# Fitting a minibinder to a Pseudomonas HEAT repeat protein

The target is a HEAT repeat domain-containing protein from the Pseudomonas aeruginosa group, and the sequence here may cover just one domain. Its binding site is a mostly helical surface, with hydrophobic side chains beside a cluster of charged ones.

Target sequence: MRSVEKLTQYEPTPDVLSSVRSALSDTDELVRLVSAEALGDWKDLSSESLLDNLLKDPDWLVRGEAAISLEKIGSQKNNRNY

Starting minibinder, 93 residues: MSLAERVEELVEAEDPEEAAEELIEVIEEAKEEGDKETVEEVAYALMIGTTRAYRAGDVERRAALKEASSVMQEVLAEEVGPEALVEAVRRHQ

Computed backbone of the complex, before any changes:
């Protein structure tokens, strides 16, 4: 299975995480979207500030996915704010 | 049924090209009603379905949803502003 979906089904190596974090700045909005989703699914705490910047992305789907991924990361941090 | 519920059904339809035409009609209806929360909920439903198609590698559905996505982006910018979808995401957490 060679779809984008397969990235989130595997434990990422540090090199994979680094590459996906860099892809958050790709000129292609589809690349930014998929990368944001993967980092959220992996609950990658290191990408939190990068995803926060994506909340102002010009593409509406990228903004929405960044918000979802930040929620996934926030739940892992055991965020106690209500 | 709400407009957002119609979007939820349409993004998973068996014939994505036919569903995409109806999706645009639903997005336009949400805009015409002028209720910002309705527009936000329609956008959330469309985002979830479009992102799911990306995750599944459903290239045909992704292509069919592209025009509806562009219409949705313009409606969000005109009616509720660029940060509107964040509010809908928070409501659904």
């Amino acid at each position: 299975m060679r779809s984008v979906e397969k990235l989130t089904q595997y434990e990422p190596t540090p090199d994979v995480l680094s590459s996906v974090r860099s892809a958050l700045s790709d000129t292609d909005e589809l690349v930014r979207l998929v990368s944001a989703e993967a980092l959220g699914d992996w609950k990658d705490l290191s990408s939190e500030s990068l995803l926060d910047n994506l909340l102002k992305d010009p593409d509406w789907l990228v903004r929405g996915e960044a918000a979802i991924s930040l929620e996934k990361i926030g739940s892992q941090k055991n965020n106690r704010n209500y | 049924m709400s407009l957002a519920e119609r979007v939820e059904e349409l993004v998973e339809a068996e014939d994505p090209e036919e569903a995409a035409e109806e999706l645009i009609e639903v997005i336009e209806e949400a805009k015409e009603e002028g209720d910002k929360e309705t527009v936000e909920e329609v956008a959330y439903a469309l985002m979830i379905g479009t992102t799911r198609a990306y995750r599944a590698g459903d290239v045909e559905r992704r292509a069919a949803l592209k025009e509806a996505s562009s219409v949705m982006q313009e409606v969000l910018a005109e009616e509720v502003g660029p940060e509107a979808l964040v509010e809908a995401v928070r409501r659904h957490q």

Every structure and binding verdict here rests on computation, with no experimental measurement behind it.

At the outset, binder helices 3, 4 and 5 surround the target's Trp60. Helix 3 also reaches the target's Leu30, Leu33 and the acidic Glu37 and Asp41, while helix 5 lies against its Ala67 and Ile68. Each round makes substitutions in the template, the best design so far, and is judged against it.

## Helix 4 and the target's Trp60

Round 1 changes glutamine 73 to arginine and leucine 76 to threonine, and the predicted call is much worse. In the template both residues rest against the target's Trp60, and Gln73 hydrogen bonds to its backbone. The variant cannot be placed reliably on the target. Either substitution could be responsible.

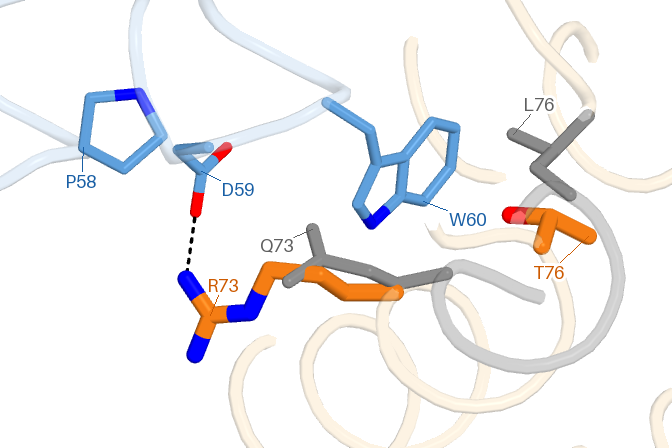
Glutamine 73 to arginine and leucine 76 to threonine near target Pro58, Asp59 and Trp60, with old side chains gray, new ones orange and target residues blue. Dashes in these pictures mark polar contacts in a single prediction; the text follows the consensus of the predictions, so the two can differ.

With glutamate 79 to valine in round 2, predicted affinity is higher. Neither side chain makes lasting contact with the target. The binder's Arg90 now touches the target's Glu71, but that does not clearly explain the gain. Val79 joins the template.

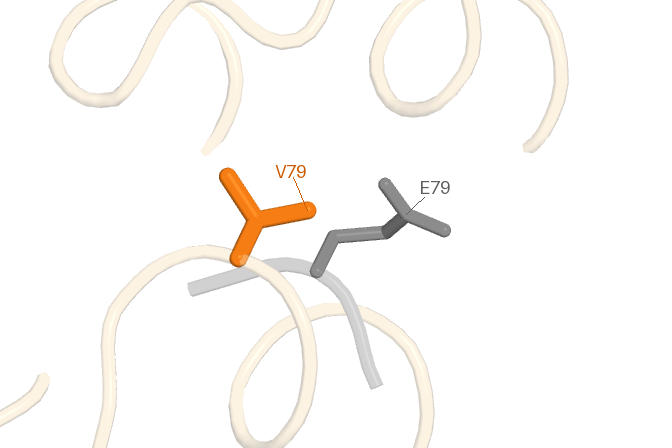
Glutamate 79 to valine, with no target residue near enough to draw.

## Helices 3 and 4, from Glu37 to Trp60

In round 3, tyrosine 54 to arginine is predicted to make a far superior binder. The tyrosine leans on the target's Leu30, whereas the arginine lies along Leu33 and Val34 and forms a salt bridge with Glu37. Arginine probably suits this boundary because its hydrocarbon stem can cover nonpolar residues while its tip reaches an acid. Elsewhere, binder Val86 gains contact with target Leu55, and binder Thr50 leaves target Leu61. Arg54 is carried forward.

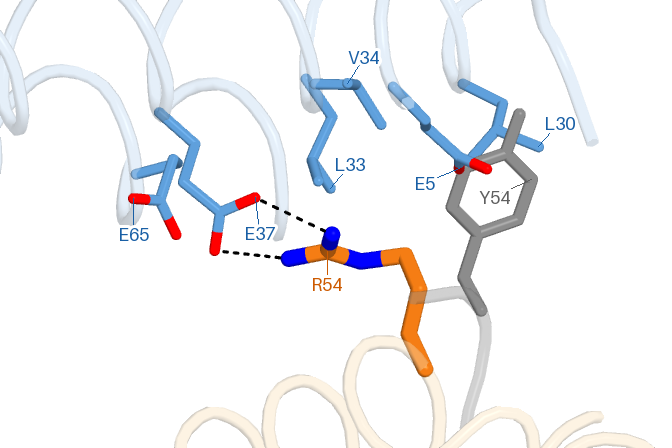
Tyrosine 54 to arginine, with target Leu30, Leu33, Val34, Glu37 and Glu65.

Round 4, serine 69 to threonine with methionine 72 to leucine, yields a much looser binder in the model. Ser69 hydrogen bonds to the target's Trp60 through both backbone and side chain. Thr69 keeps only the backbone bond and presses against Trp60 and Leu61. Leu72 still touches Trp60, while the binder's Arg90 loses a salt bridge to the target's Glu71. Even conservative swaps may disturb this fit, though their effects cannot be separated.

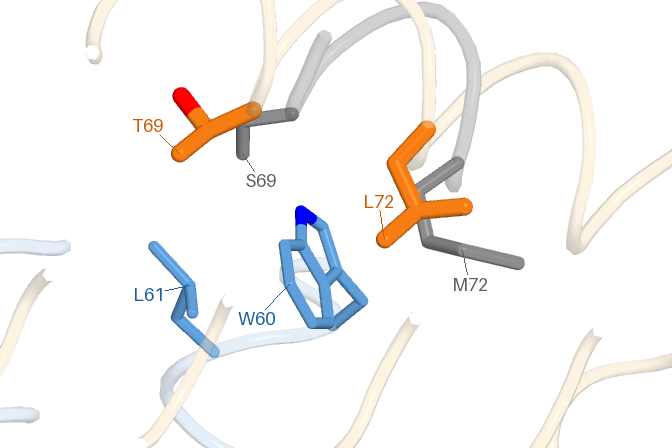
Serine 69 to threonine and methionine 72 to leucine, beside target Trp60 and Leu61.

Arginine 55 to phenylalanine, in round 5, is expected to weaken binding sharply. Arg55 forms salt bridges with the target's Glu37 and Asp41, which an uncharged ring cannot replace. That may be why the variant has no dependable docked position.

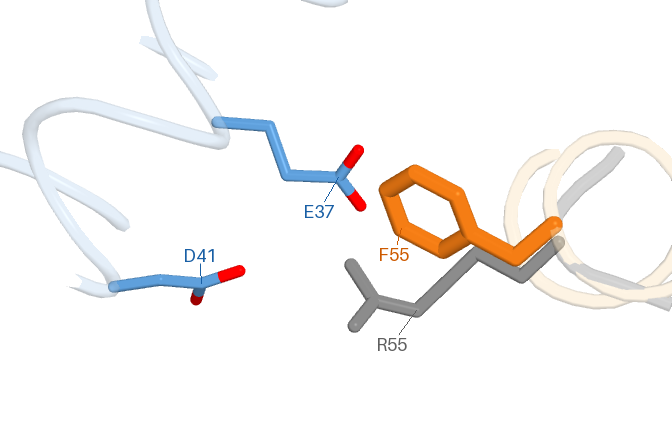
Arginine 55 to phenylalanine, overlaid on the template's pose near target Glu37 and Asp41.

In round 6, leucine 46 to tyrosine with serine 69 to methionine makes for a far worse predicted binder. Tyr46 touches the target's Trp60 as the leucine does, but Met69 trades serine's hydrogen bonds for nonpolar contact with Trp60 and Leu61. The binder's Gln73 also loses its bond to the Trp60 backbone. The added bulk plausibly disrupts these polar contacts, and a new contact between binder Val89 and target Glu71 does not compensate.

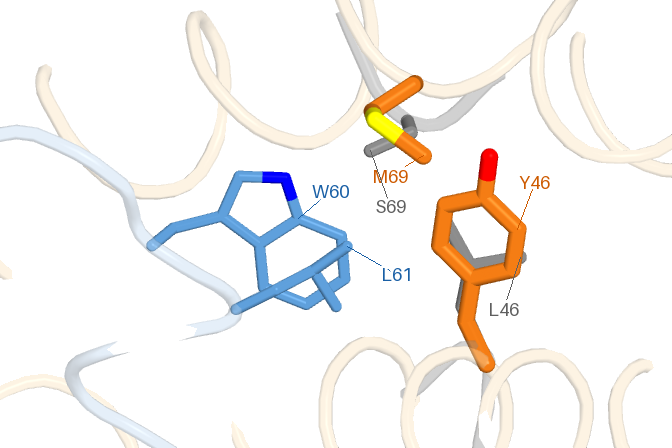
Leucine 46 to tyrosine and serine 69 to methionine, beside target Trp60 and Leu61.

## Helix 5 and the rim of the Trp60 pocket

For valine 86 to proline in round 7, the predicted call is no real difference. Proline keeps valine's contact with the target's Leu55 and adds Ala67. It is similarly compact, and is often tolerated near the start of a helix. The template retains valine.

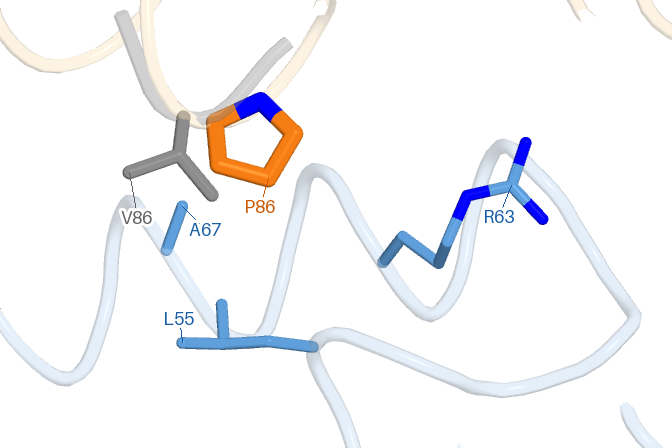
Valine 86 to proline, with target Leu55, Arg63 and Ala67.

Round 8 takes methionine 72 to serine, and computed affinity is far lower. Met72 lies against the target's Trp60, and without it the binder finds no convincing placement. Serine is probably too short and polar to cover the ring.

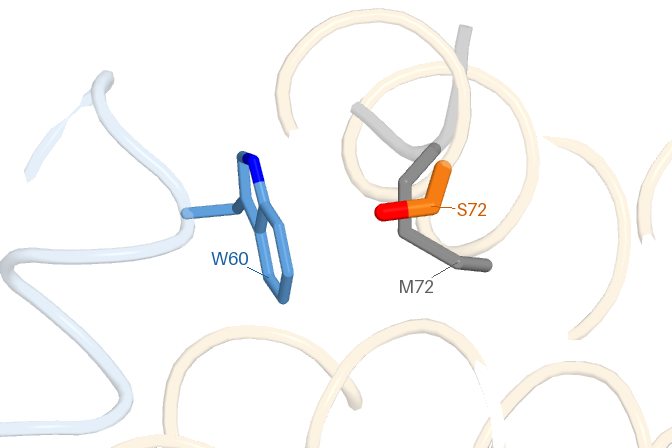
Methionine 72 to serine, overlaid on the template's pose beside target Trp60.

In round 9, glutamate 12 to lysine with serine 69 to lysine presumably leaves the binder far inferior, going by the prediction. Position 12 has no steady contact with the target either way. Lys69 keeps the backbone hydrogen bond to the target's Trp60 and touches Trp60 and Leu61, but the side-chain bond is gone. The binder shifts, and its Gln73 lets go of the Trp60 backbone. The echo of round 6 casts suspicion on position 69 without isolating it.

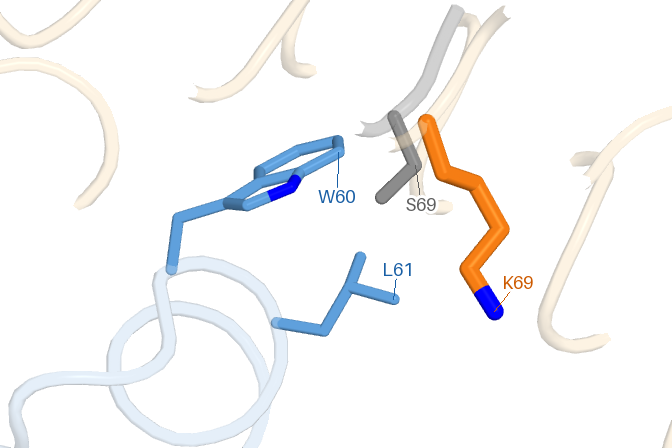
Serine 69 to lysine, beside target Trp60 and Leu61.

Round 10, methionine 72 to valine plus leucine 85 to histidine, yields a much looser predicted binder. Both original residues touch the target's Trp60, and Leu85 also covers Gly64. The variant has no trustworthy bound arrangement. Shortening one side chain and making the other polar may together spoil the hydrophobic pocket.

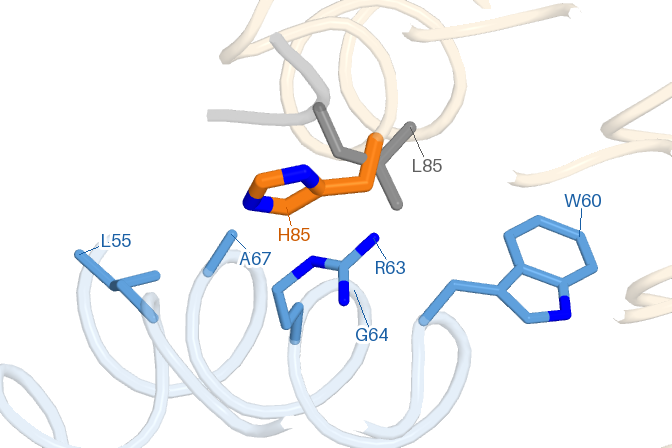
Leucine 85 to histidine, with target Leu55, Trp60, Arg63, Gly64 and Ala67.

The expectation in round 11 is that glutamine 73 to tyrosine greatly weakens binding. Gln73 both touches the target's Trp60 and hydrogen bonds to its backbone, while the tyrosine variant fails to dock with confidence. Tyrosine, like the arginine of round 1, is larger and probably cannot reproduce the amide's geometry.

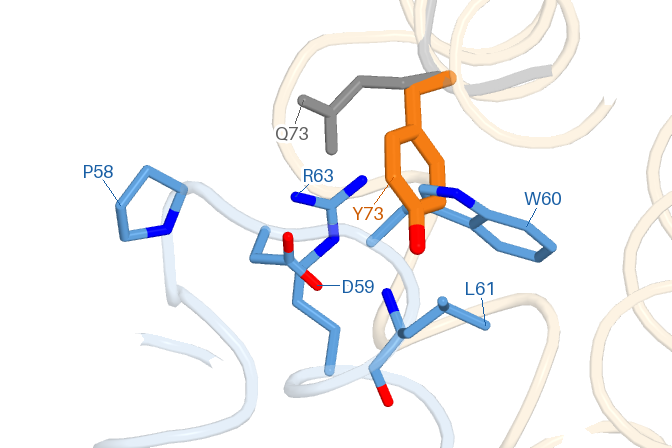
Glutamine 73 to tyrosine, overlaid on the template's pose near target Pro58, Asp59, Trp60, Leu61 and Arg63.

## Along helix 3

Arginine 55 to glutamate, in round 12, makes for a worse binder in the model. The salt bridges to the target's Glu37 and Asp41 give way to a negative charge close to Glu37, and binder Arg54 slips off target Leu33. Both replacements at 55 suggest a need for positive charge, though the contacts do not explain why phenylalanine fares worse than glutamate.

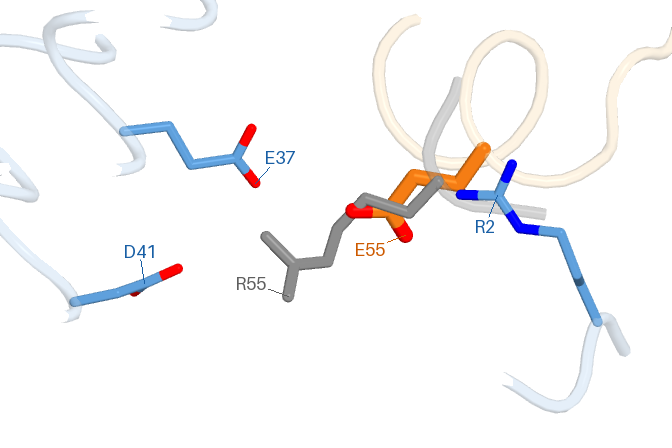
Arginine 55 to glutamate, with target Arg2, Glu37 and Asp41.

Round 13 is leucine 46 to lysine, and the predicted call is much worse. Leu46 sits against the target's Trp60, and the lysine variant cannot be positioned reliably. Burying a charge in that nonpolar pocket is likely costly.

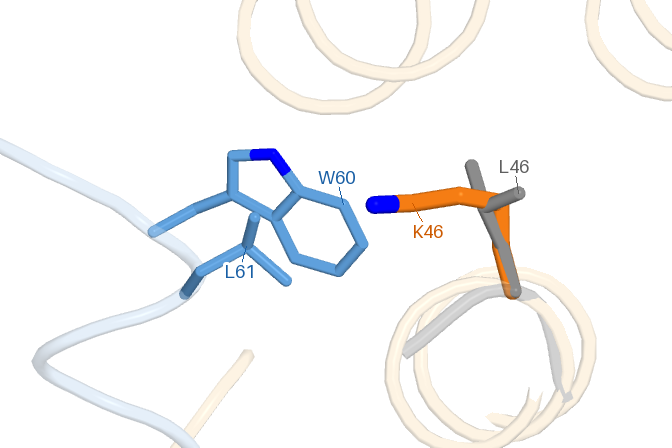
Leucine 46 to lysine, overlaid on the template's pose beside target Trp60 and Leu61.

With methionine 47 to phenylalanine and threonine 51 to arginine in round 14, predicted affinity is higher. Phe47 keeps methionine's contacts with the target's Trp60, Leu61, Gly64 and Ile68 and extends to Glu65. Where Thr51 only grazes the target's Glu37 and Glu65, Arg51 forms salt bridges with both and lies against Ile68, albeit near the positive Lys72.

Nearby, binder Arg54 gains a salt bridge to target Glu65, Thr50 regains target Leu61 and Val86 reaches target Arg63, while Arg90 loses its bridge to target Glu71. Fuller packing and better charge pairing could each contribute. Both substitutions enter the template.

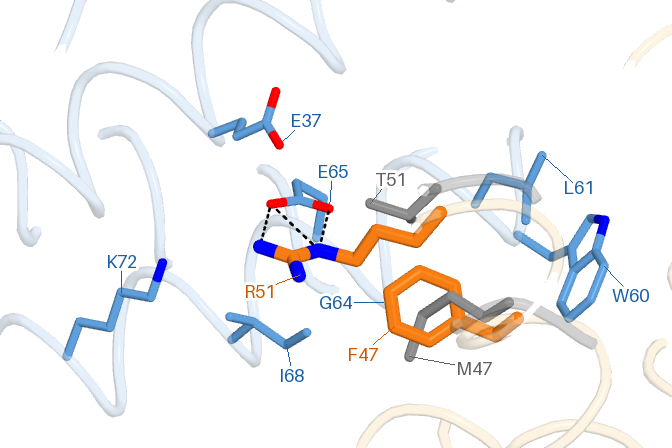
Methionine 47 to phenylalanine and threonine 51 to arginine, with target Glu37, Trp60, Leu61, Gly64, Glu65, Ile68 and Lys72.

## The surface around Arg63 and Gly64

In round 15, proline 82 to alanine is predicted to leave the binder on par with the template. Either loop residue touches the target's Arg63 and hydrogen bonds to it through the binder's backbone, so the proline ring seems dispensable. The template keeps Pro82.

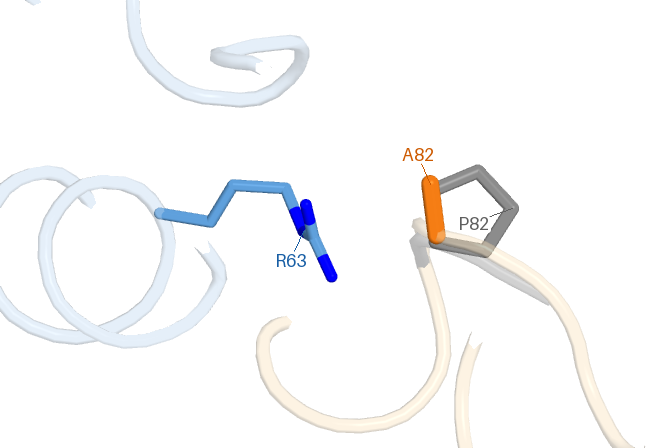
Proline 82 to alanine, beside target Arg63.

Phenylalanine 47 to glutamate, in round 16, yields a far looser computed binder with no credible placement. Phe47 covers a largely nonpolar patch around the target's Gly64. Glutamate would probably bury a negative charge there, close to the target's own Glu65.

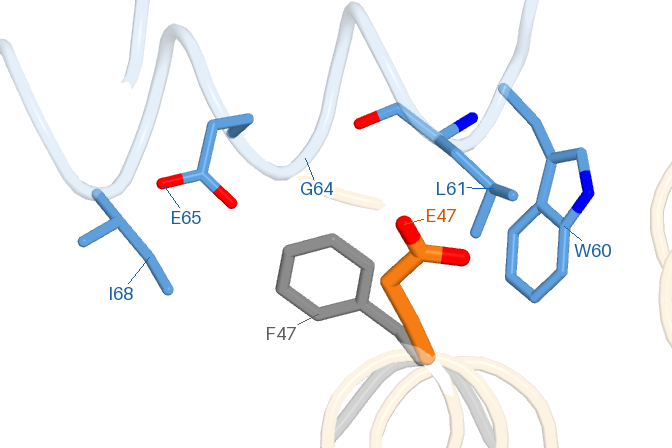
Phenylalanine 47 to glutamate, overlaid on the template's pose near target Trp60, Leu61, Gly64, Glu65 and Ile68.

Round 17, alanine 43 to isoleucine with phenylalanine 47 to valine, is expected to weaken binding severely. Ala43 only brushes the target's Trp60, while Phe47 spans from Trp60 to Ile68. The variant's position on the target is uncertain. Isoleucine may crowd the tryptophan, valine may leave a cavity, or both.

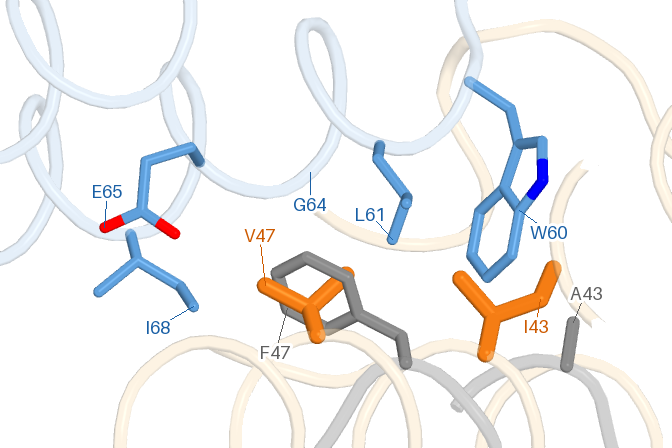
Alanine 43 to isoleucine and phenylalanine 47 to valine, with target Trp60, Leu61, Gly64, Glu65 and Ile68.

## What this target wants

The best design overall comes from round 14 and carries Phe47, Arg51, Arg54 and Val79. It is predicted to bind far better than the starting design, with a confidently modelled interface.

Final sequence: MSLAERVEELVEAEDPEEAAEELIEVIEEAKEEGDKETVEEVAYALFIGTRRARRAGDVERRAALKEASSVMQEVLAEVVGPEALVEAVRRHQ

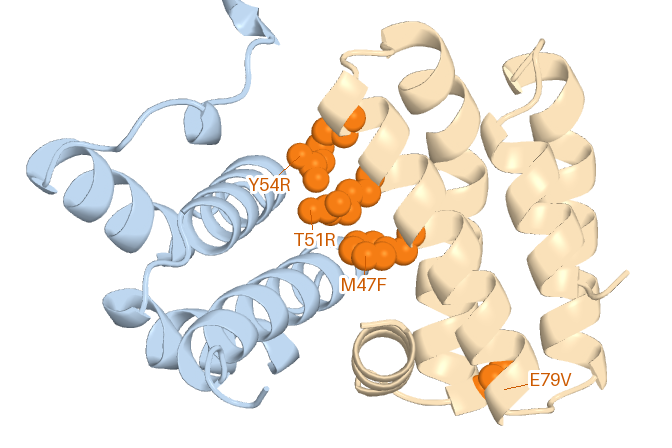
The final complex, with the target pale blue, the binder pale orange and side chains that differ from the start as orange spheres.

The predictions favor a close-fitting hydrophobic pocket for the target's Trp60, lined by binder Leu46, Phe47, Met72, Leu76 and Leu85. Position 47 appears to need a large nonpolar side chain, methionine or phenylalanine. Binder Ser69 and Gln73 supply the pocket's hydrogen bonds, and every variant that enlarges either fares much worse, although position 69 is never changed alone.

Facing the target's Glu37, Asp41 and Glu65, the predictions favor arginines at binder positions 51, 54 and 55, with the clearest support for 54 and 55. Positions 82 and 86 tolerate the compact alternatives tried, and Val79 helps for reasons the contacts leave unclear. The changes to avoid, by these models, are charges at 46 or 47, a small polar residue at 72, extra bulk at 69 or 73, and loss of the positive charge at 55.